# Tuning a nanobody against a plasmid maintenance system killer protein

The target is the plasmid maintenance system killer protein from Micrococcaceae, possibly just one domain of it: MKVYSTNKKLAKAAASAAEAKKLYGADVGKALGLRIKQLHSARMISDLTGSTGKWAPKKHNLKGMYAAHVTPNYRLLVEFNDDETVANLIDIVDYH

The starting nanobody, numbered sequentially along its chain: EVQLVESGGGLVQAGGSLRLSCVASGITLSNRLLAWYRQPPGNERDWVATIVGRWIGYADSVKGRFTVSRDNAKNTLYLQMNSLEPEDTATYYCWDDNRKIWGQGTLVTVSS

Backbone model:
Amino acid sequence: MKVYSTNKKLAKAAASAAEAKKLYGADVGKALGLRIKQLHSARMISDLTGSTGKWAPKKHNLKGMYAAHVTPNYRLLVEFNDDETVANLIDIVDYH
Amino acid sequence: EVQLVESGGGLVQAGGSLRLSCVASGITLSNRLLAWYRQPPGNERDWVATIVGRWIGYADSVKGRFTVSRDNAKNTLYLQMNSLEPEDTATYYCWDDNRKIWGQGTLVTVSS
């Protein structure tokens, strides 16, 4: 898929492993890089949900938002277009 | 002792406006997925809006009329409701996806 972000911090981190490490630290930055690689290689959402990262839909959001595990306490939120050709990186959220 | 407390509901005539507040305690609202839901009388809870970081999504039925915002300094989530219709009559709830908790709700009644 094409990978974009409306979040400037995530856009920088998606473009460079060095920026990802700088902005999010070694562990979160490395795991974020793995999720972005998955997104680039995926042809459709089912390629993600059938792979590592525990990709799952956010139940109370009808706009195609998914979450992936980055570390035990952090999730990457991603929005997909209806055609499943574009992924928008929304944010990394702290689940504790 | 994590709590979300909604307020600002009431009786308003069609075409009117209300601003709902959701004050959090025991948690900070920054860096979270937060949402507004509503439950019309005798119906299920319906998604209204979600905010995470700067991203905001709305249900089609409220787009252009409702606006979500967050004030991190006041630990408060807002729902500005304009051009209210009788179909907007519901109990409005805020939701924190991190803790999987609801507020107690605030009733909005829109009269025709």
């Amino acid at each position: 898929m094409k990978v974009y972000s409306t979040n400037k911090k995530l856009a920088k981190a998606a473009a460079s492993a060095a920026e990802a490490k700088k902005l999010y630290g070694a562990d979160v930055g490395k795991a974020l890089g793995l999720r972005i690689k998955q997104l680039h290689s995926a042809r459709m959402i089912s390629d993600l949900t059938g792979s590592t990262g525990k990709w799952a839909p956010k139940k109370h959001n009808l706009k195609g938002m998914y979450a992936a595990h980055v570390t035990p306490n952090y999730r990457l939120l991603v929005e997909f277009n209806d055609d499943e050709t574009v992924a928008n990186l929304i944010d990394i959220v702290d689940y504790h | 002792e994590v709590q979300l407390v909604e307020s600002g509901g009431g009786l308003v005539q069609a075409g009117g406006s209300l601003r709902l507040s959701c004050v959090a305690s025991g948690i900070t609202l920054s860096n979270r997925l937060l949402a507004w839901y509503r439950q019309p009388p005798g119906n299920e809870r319906d998604w209204v809006a979600t905010i995470v970081g700067r991203w905001i999504g709305y249900a089609d039925s409220v787009k252009g009329r409702f606006t979500v915002s967050r004030d991190n300094a006041k630990n408060t989530l807002y729902l500005q409701m304009n051009s209210l219709e009788p179909e907007d009559t519901a109990t409005y709830y805020c939701w924190d996806d991190n803790r999987k908790i609801w507020g107690q709700g605030t009733l909005v009644t829109v009269s025709s």

Binding was never measured, so every structure and outcome here is a computed prediction.

## Design 1

Q: What happens with L to G at position 33? This CDR1 leucine lightly brushes the target's K58, M65, L77 and Y95.

A: The design comes out far behind the starting nanobody, its parent, in the prediction and has no reliable placement on the target. Glycine removes the side chain and loosens the backbone, so those light contacts may matter.

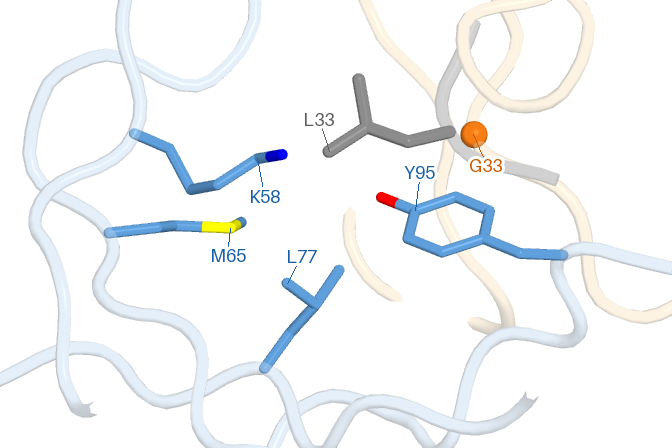
L to G at position 33 near target K58, M65, L77 and Y95, with the old side chain gray, the new one orange and target residues blue. The close-ups each come from a single predicted structure, whose polar contacts are dashed; a bond that most other predictions lack is treated as absent in the text.

## Design 2

Q: How about L to I at position 33, beside the same target residues?

A: Computed binding goes down, and the pose becomes uncertain. Isoleucine is as large and greasy as leucine but branches closer to the backbone, which suggests that shape counts here.

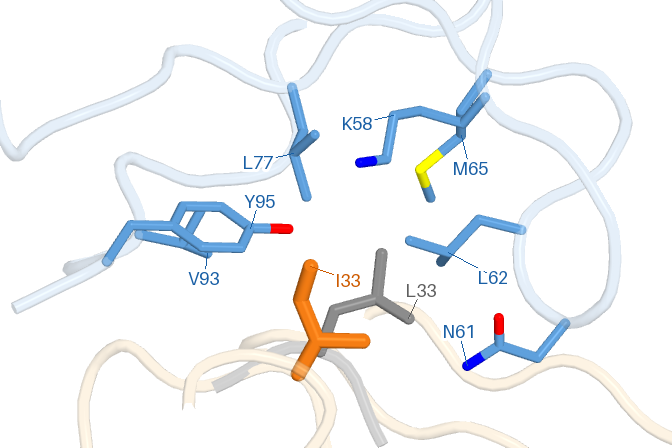
L to I at position 33, with target residues including K58, M65, L77 and Y95.

## Design 3

Q: The binder's D97, in CDR3, forms a salt bridge with target K58 and a hydrogen bond with Y95. What does D to S at position 97 do?

A: It is predicted to be strongly deleterious, leaving no trustworthy pose. Serine can hydrogen-bond, but it is shorter and uncharged, so the lost salt bridge is a likely cause.

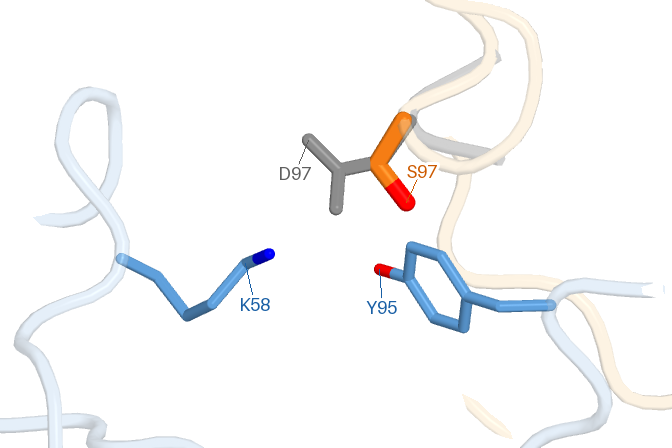
D to S at position 97, laid onto the parent's pose near target K58 and Y95.

## Design 4

Q: What about Y to W at position 58, a CDR2 site with no stable target contact?

A: The swap is predicted to be about neutral and is not kept. The tryptophan finds no lasting partner either, which probably explains the tolerance. The binder's V52 gains contacts with target I90 and D91, to no clear benefit.

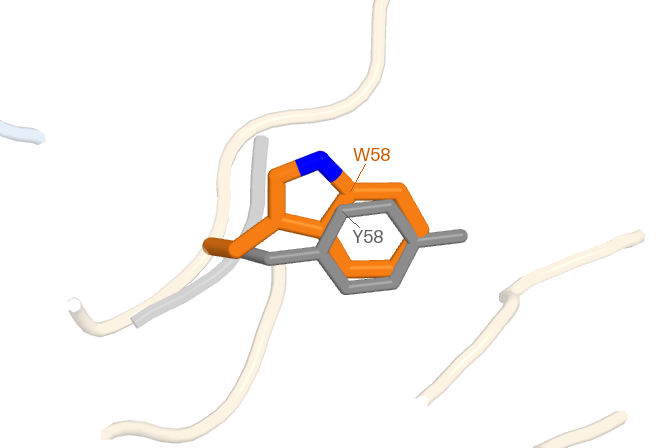
Y to W at position 58, with no target residue close enough to draw.

## Design 5

Q: How does L to V at position 33 fare, where the leucine grazes target K58, M65, L77 and Y95?

A: This design is predicted to bind more weakly, and its placement is unsure. Valine branches early like isoleucine, and probably cannot match leucine's reach.

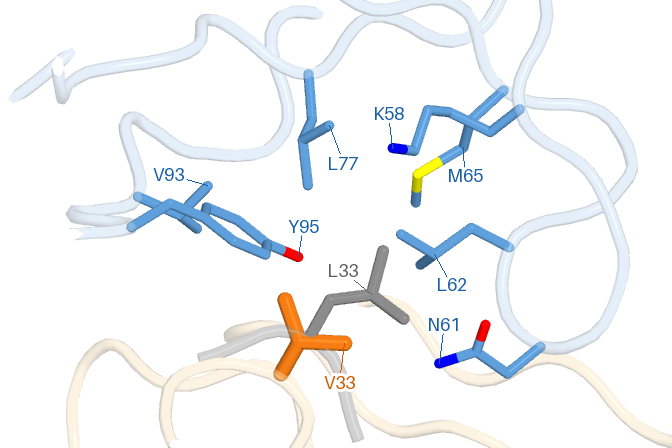
L to V at position 33, with target residues including K58, M65, L77 and Y95.

## Design 6

Q: The binder's T50, in CDR2, makes only glancing contact with target H60. What follows from T to Q at position 50?

A: The modelled interface deteriorates, and no dependable pose emerges. The longer, polar glutamine may be hard to fit beside the target loop carrying H60.

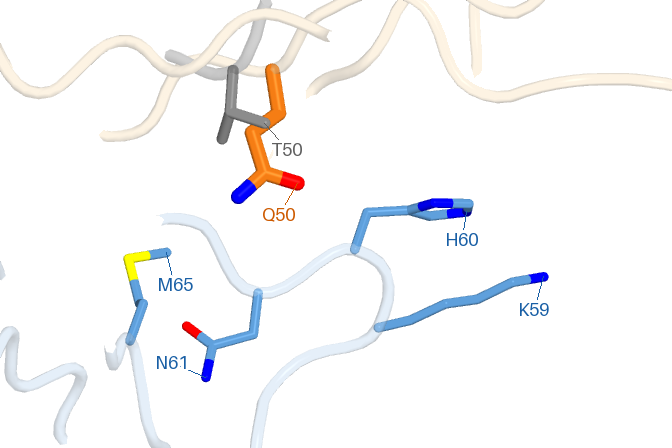
T to Q at position 50, near target K59, H60, N61 and M65.

## Design 7

Q: What is the effect of D to Y at position 97, replacing the partner of target K58 and Y95?

A: Computed binding drops sharply, with no convincing pose. Tyrosine offers a ring and a hydroxyl, but apparently neither substitutes for a compact negative charge beside the lysine.

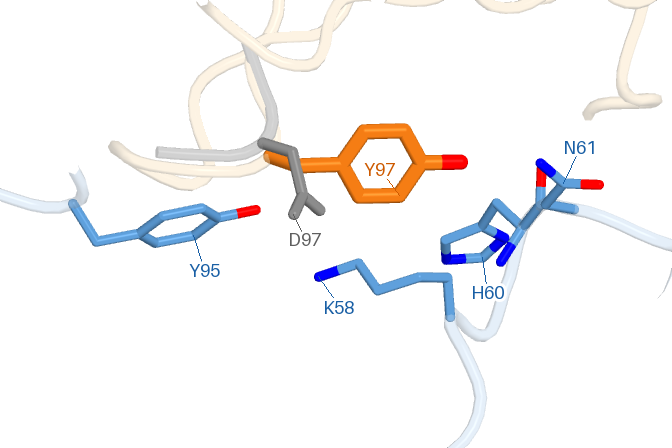
D to Y at position 97, laid onto the parent's pose near target K58, H60, N61 and Y95.

## Design 8

Q: In CDR2, the binder's V52 rests against target L77. How does V to A at position 52 turn out?

A: It comes out behind in the prediction, and the docking is uncertain. Losing two methyl groups probably leaves too little side chain to cover that hydrophobic strand residue.

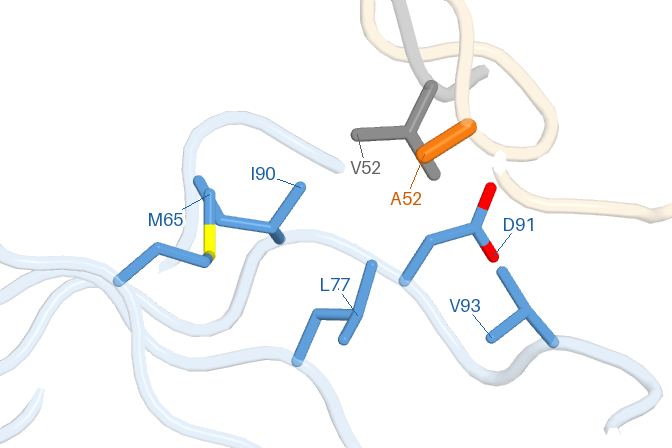
V to A at position 52, near target M65, L77, I90, D91 and V93.

## Design 9

Q: What does N to W at position 98 bring? This CDR3 asparagine hydrogen-bonds to the backbone of target D94 and lies against Y95.

A: The design is predicted to bind far more weakly, without a settled pose. A small amide suits an exposed backbone group, and a bulky indole probably cannot reproduce that geometry.

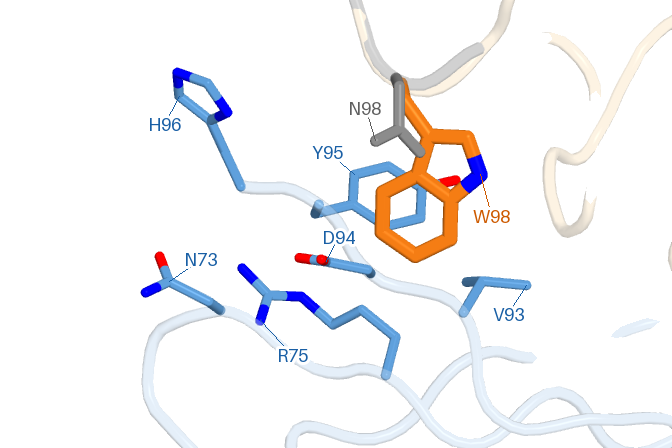
N to W at position 98, laid onto the parent's pose near target residues including D94, Y95 and H96.

## Design 10

Q: What happens with R to N at position 32, where the CDR1 arginine has no persistent target contact?

A: The swap is predicted to be deleterious, and the pose is no longer reliable. The contacts do not explain this, though an effect on the loop's shape is possible.

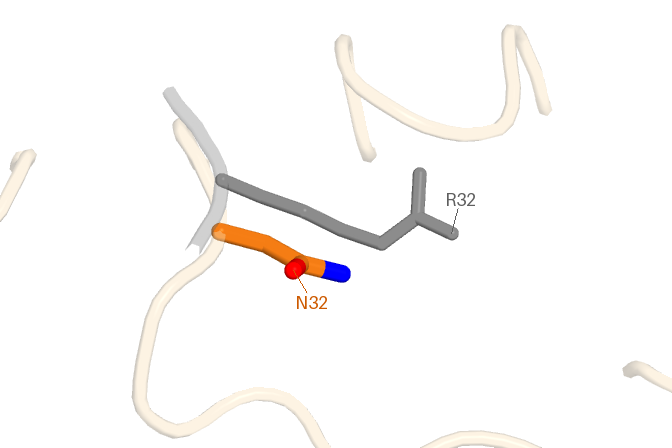
R to N at position 32, with no target residue close enough to draw.

## Design 11

Q: The binder's W55, in CDR2, lies against target M65, E79 and I90 and hydrogen-bonds to E79. What about W to L at position 55?

A: Computed binding falls, and the nanobody's position is left in doubt. Leucine stays hydrophobic but lacks both a flat ring and a hydrogen-bond donor, and either loss could matter.

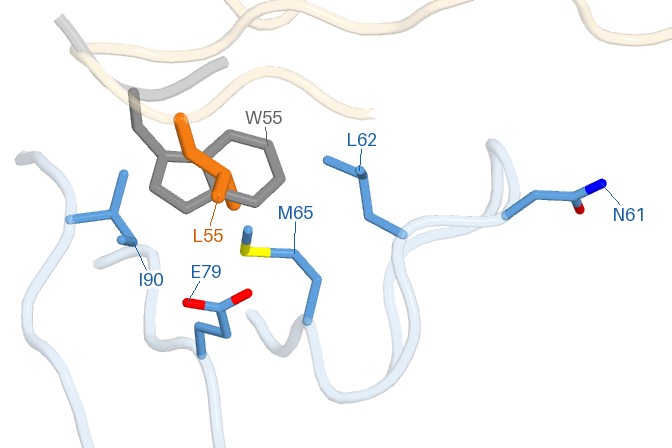
W to L at position 55, with target residues including M65, E79 and I90.

## Design 12

Q: How does D to W at position 97 compare with the aspartate that bonds to target K58 and Y95?

A: The modelled interface deteriorates badly, and no credible pose remains. Small and large neutral replacements have now fared alike, pointing to the missing charge more than to size.

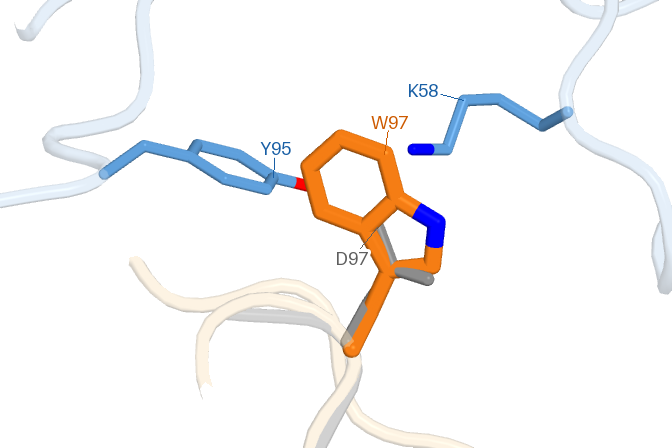
D to W at position 97, laid onto the parent's pose near target K58 and Y95.

## Design 13

Q: What comes of W to Y at position 55, where the tryptophan contacts target M65, E79 and I90?

A: The design comes out ahead in the prediction and becomes the parent. Tyrosine touches the same residues and keeps a hydrogen bond to E79, so the contacts alone do not explain the gain. Unlike leucine, both aromatics pair a ring with a donor, and tyrosine may simply fit more neatly.

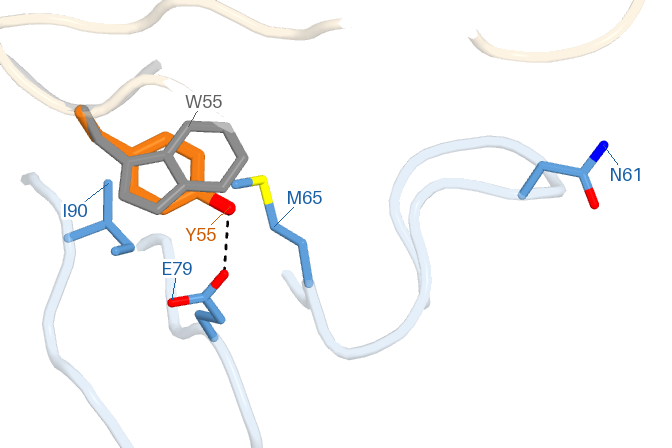
W to Y at position 55, near target N61, M65, E79 and I90.

## Design 14

Q: With Y55 in the binder, what does V to F at position 52 do to the contact with target L77?

A: Computed binding goes down steeply, and the pose cannot be trusted. The ring probably crowds the site. Together with the alanine result, this suggests a space suited to about a valine.

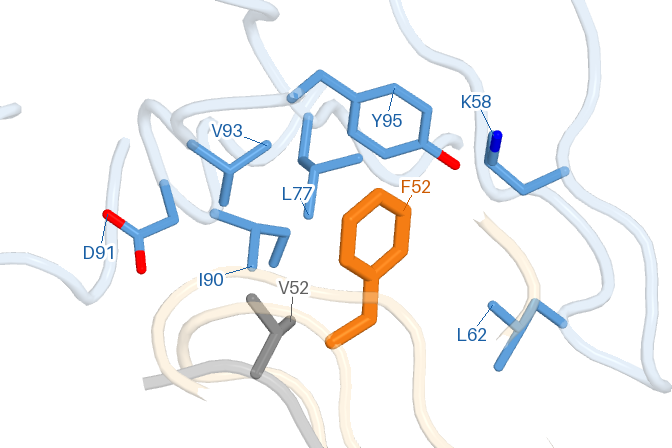
V to F at position 52, with target residues including L77, I90, D91 and V93.

## Design 15

Q: The binder's G57, in CDR2, has no regular contact with the target. How does G to R at position 57 fare?

A: This design is predicted to bind more tightly and takes over as parent, carrying Y55 and R57. The arginine lies against target L62 and forms a salt bridge with E79. Its length probably lets it supply a positive charge to an acid that glycine cannot reach.

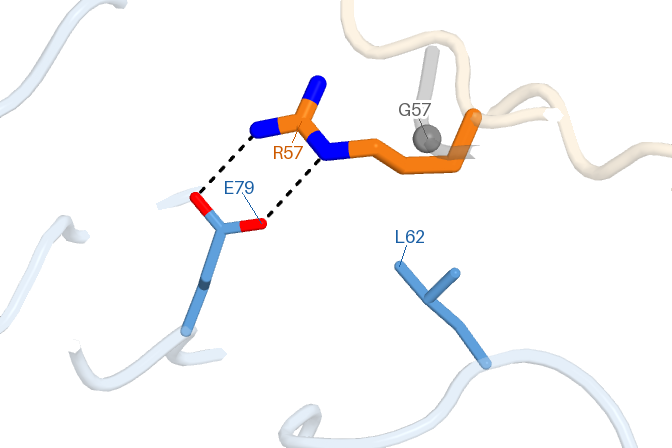
G to R at position 57, near target L62 and E79.

## Design 16

Q: What about A to H at position 35, a CDR1 site without a consistent target contact?

A: It comes out behind in the prediction and is dropped. Yet the histidine touches and hydrogen-bonds to target N61, while the binder's W47 gains contact with H60. These additions do not account for the decline, though burying a larger polar group may cost more than it returns.

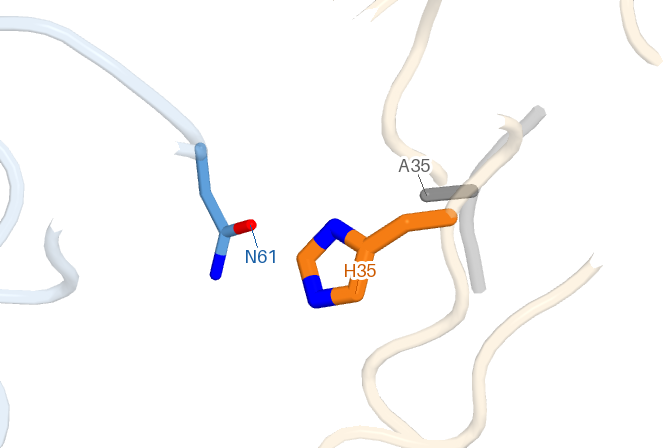
A to H at position 35, beside target N61.

## Design 17

Q: In the current parent, L33 sits against target N61 and L77. What follows from L to N at position 33?

A: The swap is predicted to be severely deleterious, with no dependable placement. Asparagine branches like leucine but is polar, probably a poor match for L77. Since isoleucine and valine lose less than glycine and asparagine, the site seems to need hydrophobic bulk first and leucine's shape second.

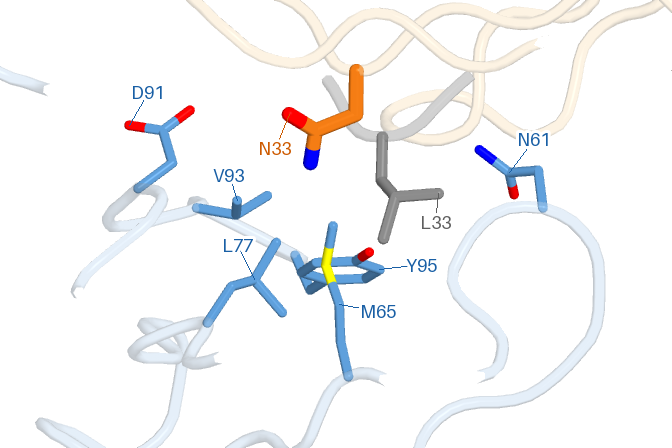
L to N at position 33, with target residues including N61, M65 and L77.

## Design 18

Q: The binder's K100, in CDR3, sits close to another positive charge, target K58. What does K to D at position 100 do?

A: The modelled interface improves, and the swap is kept. The aspartate forms a salt bridge with target K59 and a hydrogen bond with H60, while the binder's W47 trades contact with N61 for K63. Replacing repulsion with attraction along this lysine-rich loop is the likely reason.

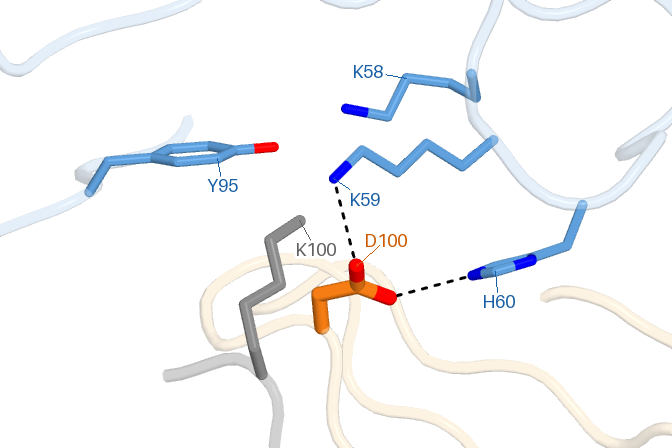
K to D at position 100, near target K58, K59, H60 and Y95.

## What the predictions favor

The best design overall is design 18, which combines W to Y at position 55, G to R at position 57 and K to D at position 100. It comes out far ahead of the starting nanobody in the prediction, with a confidently modelled interface.

Its sequence: EVQLVESGGGLVQAGGSLRLSCVASGITLSNRLLAWYRQPPGNERDWVATIVGRYIRYADSVKGRFTVSRDNAKNTLYLQMNSLEPEDTATYYCWDDNRDIWGQGTLVTVSS

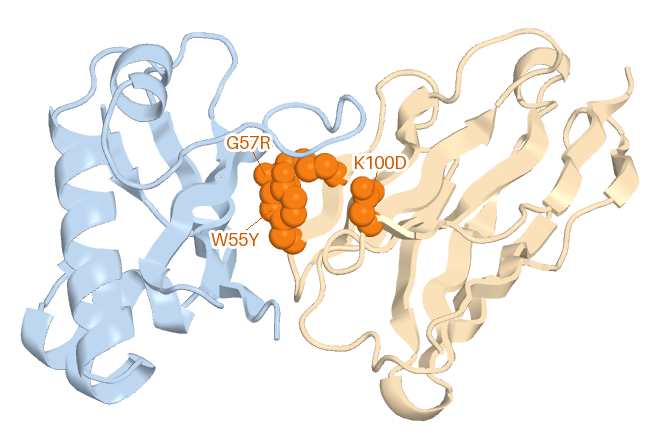
The final complex, with the target pale blue, the binder pale orange and the side chains that differ from the start as orange spheres.

The predictions favor matching the target's charges locally. Its K58 and K59 take acids at binder positions 97 and 100, while its E79 takes an arginine at 57 and an aromatic hydrogen-bond donor at 55, preferably tyrosine.

The hydrophobic patch around target M65, L77 and I90 favors closely fitted side chains: the binder's L33 and V52 alongside the Y55 ring. A small amide at binder position 98 suits the backbone of target D94. The target loop from H60 to K63 is met by the binder's T50 and the aromatics Y37, W47, W95 and W102, although those aromatics were never varied.

In these models, the things to avoid are a neutral residue at binder position 97, a positive charge at 100, a smaller, polar or early-branching side chain at 33, and shrinking or enlarging 52. Leucine at 55, asparagine at 32 and the bulkier residues tried at 35, 50 and 98 are also disfavored.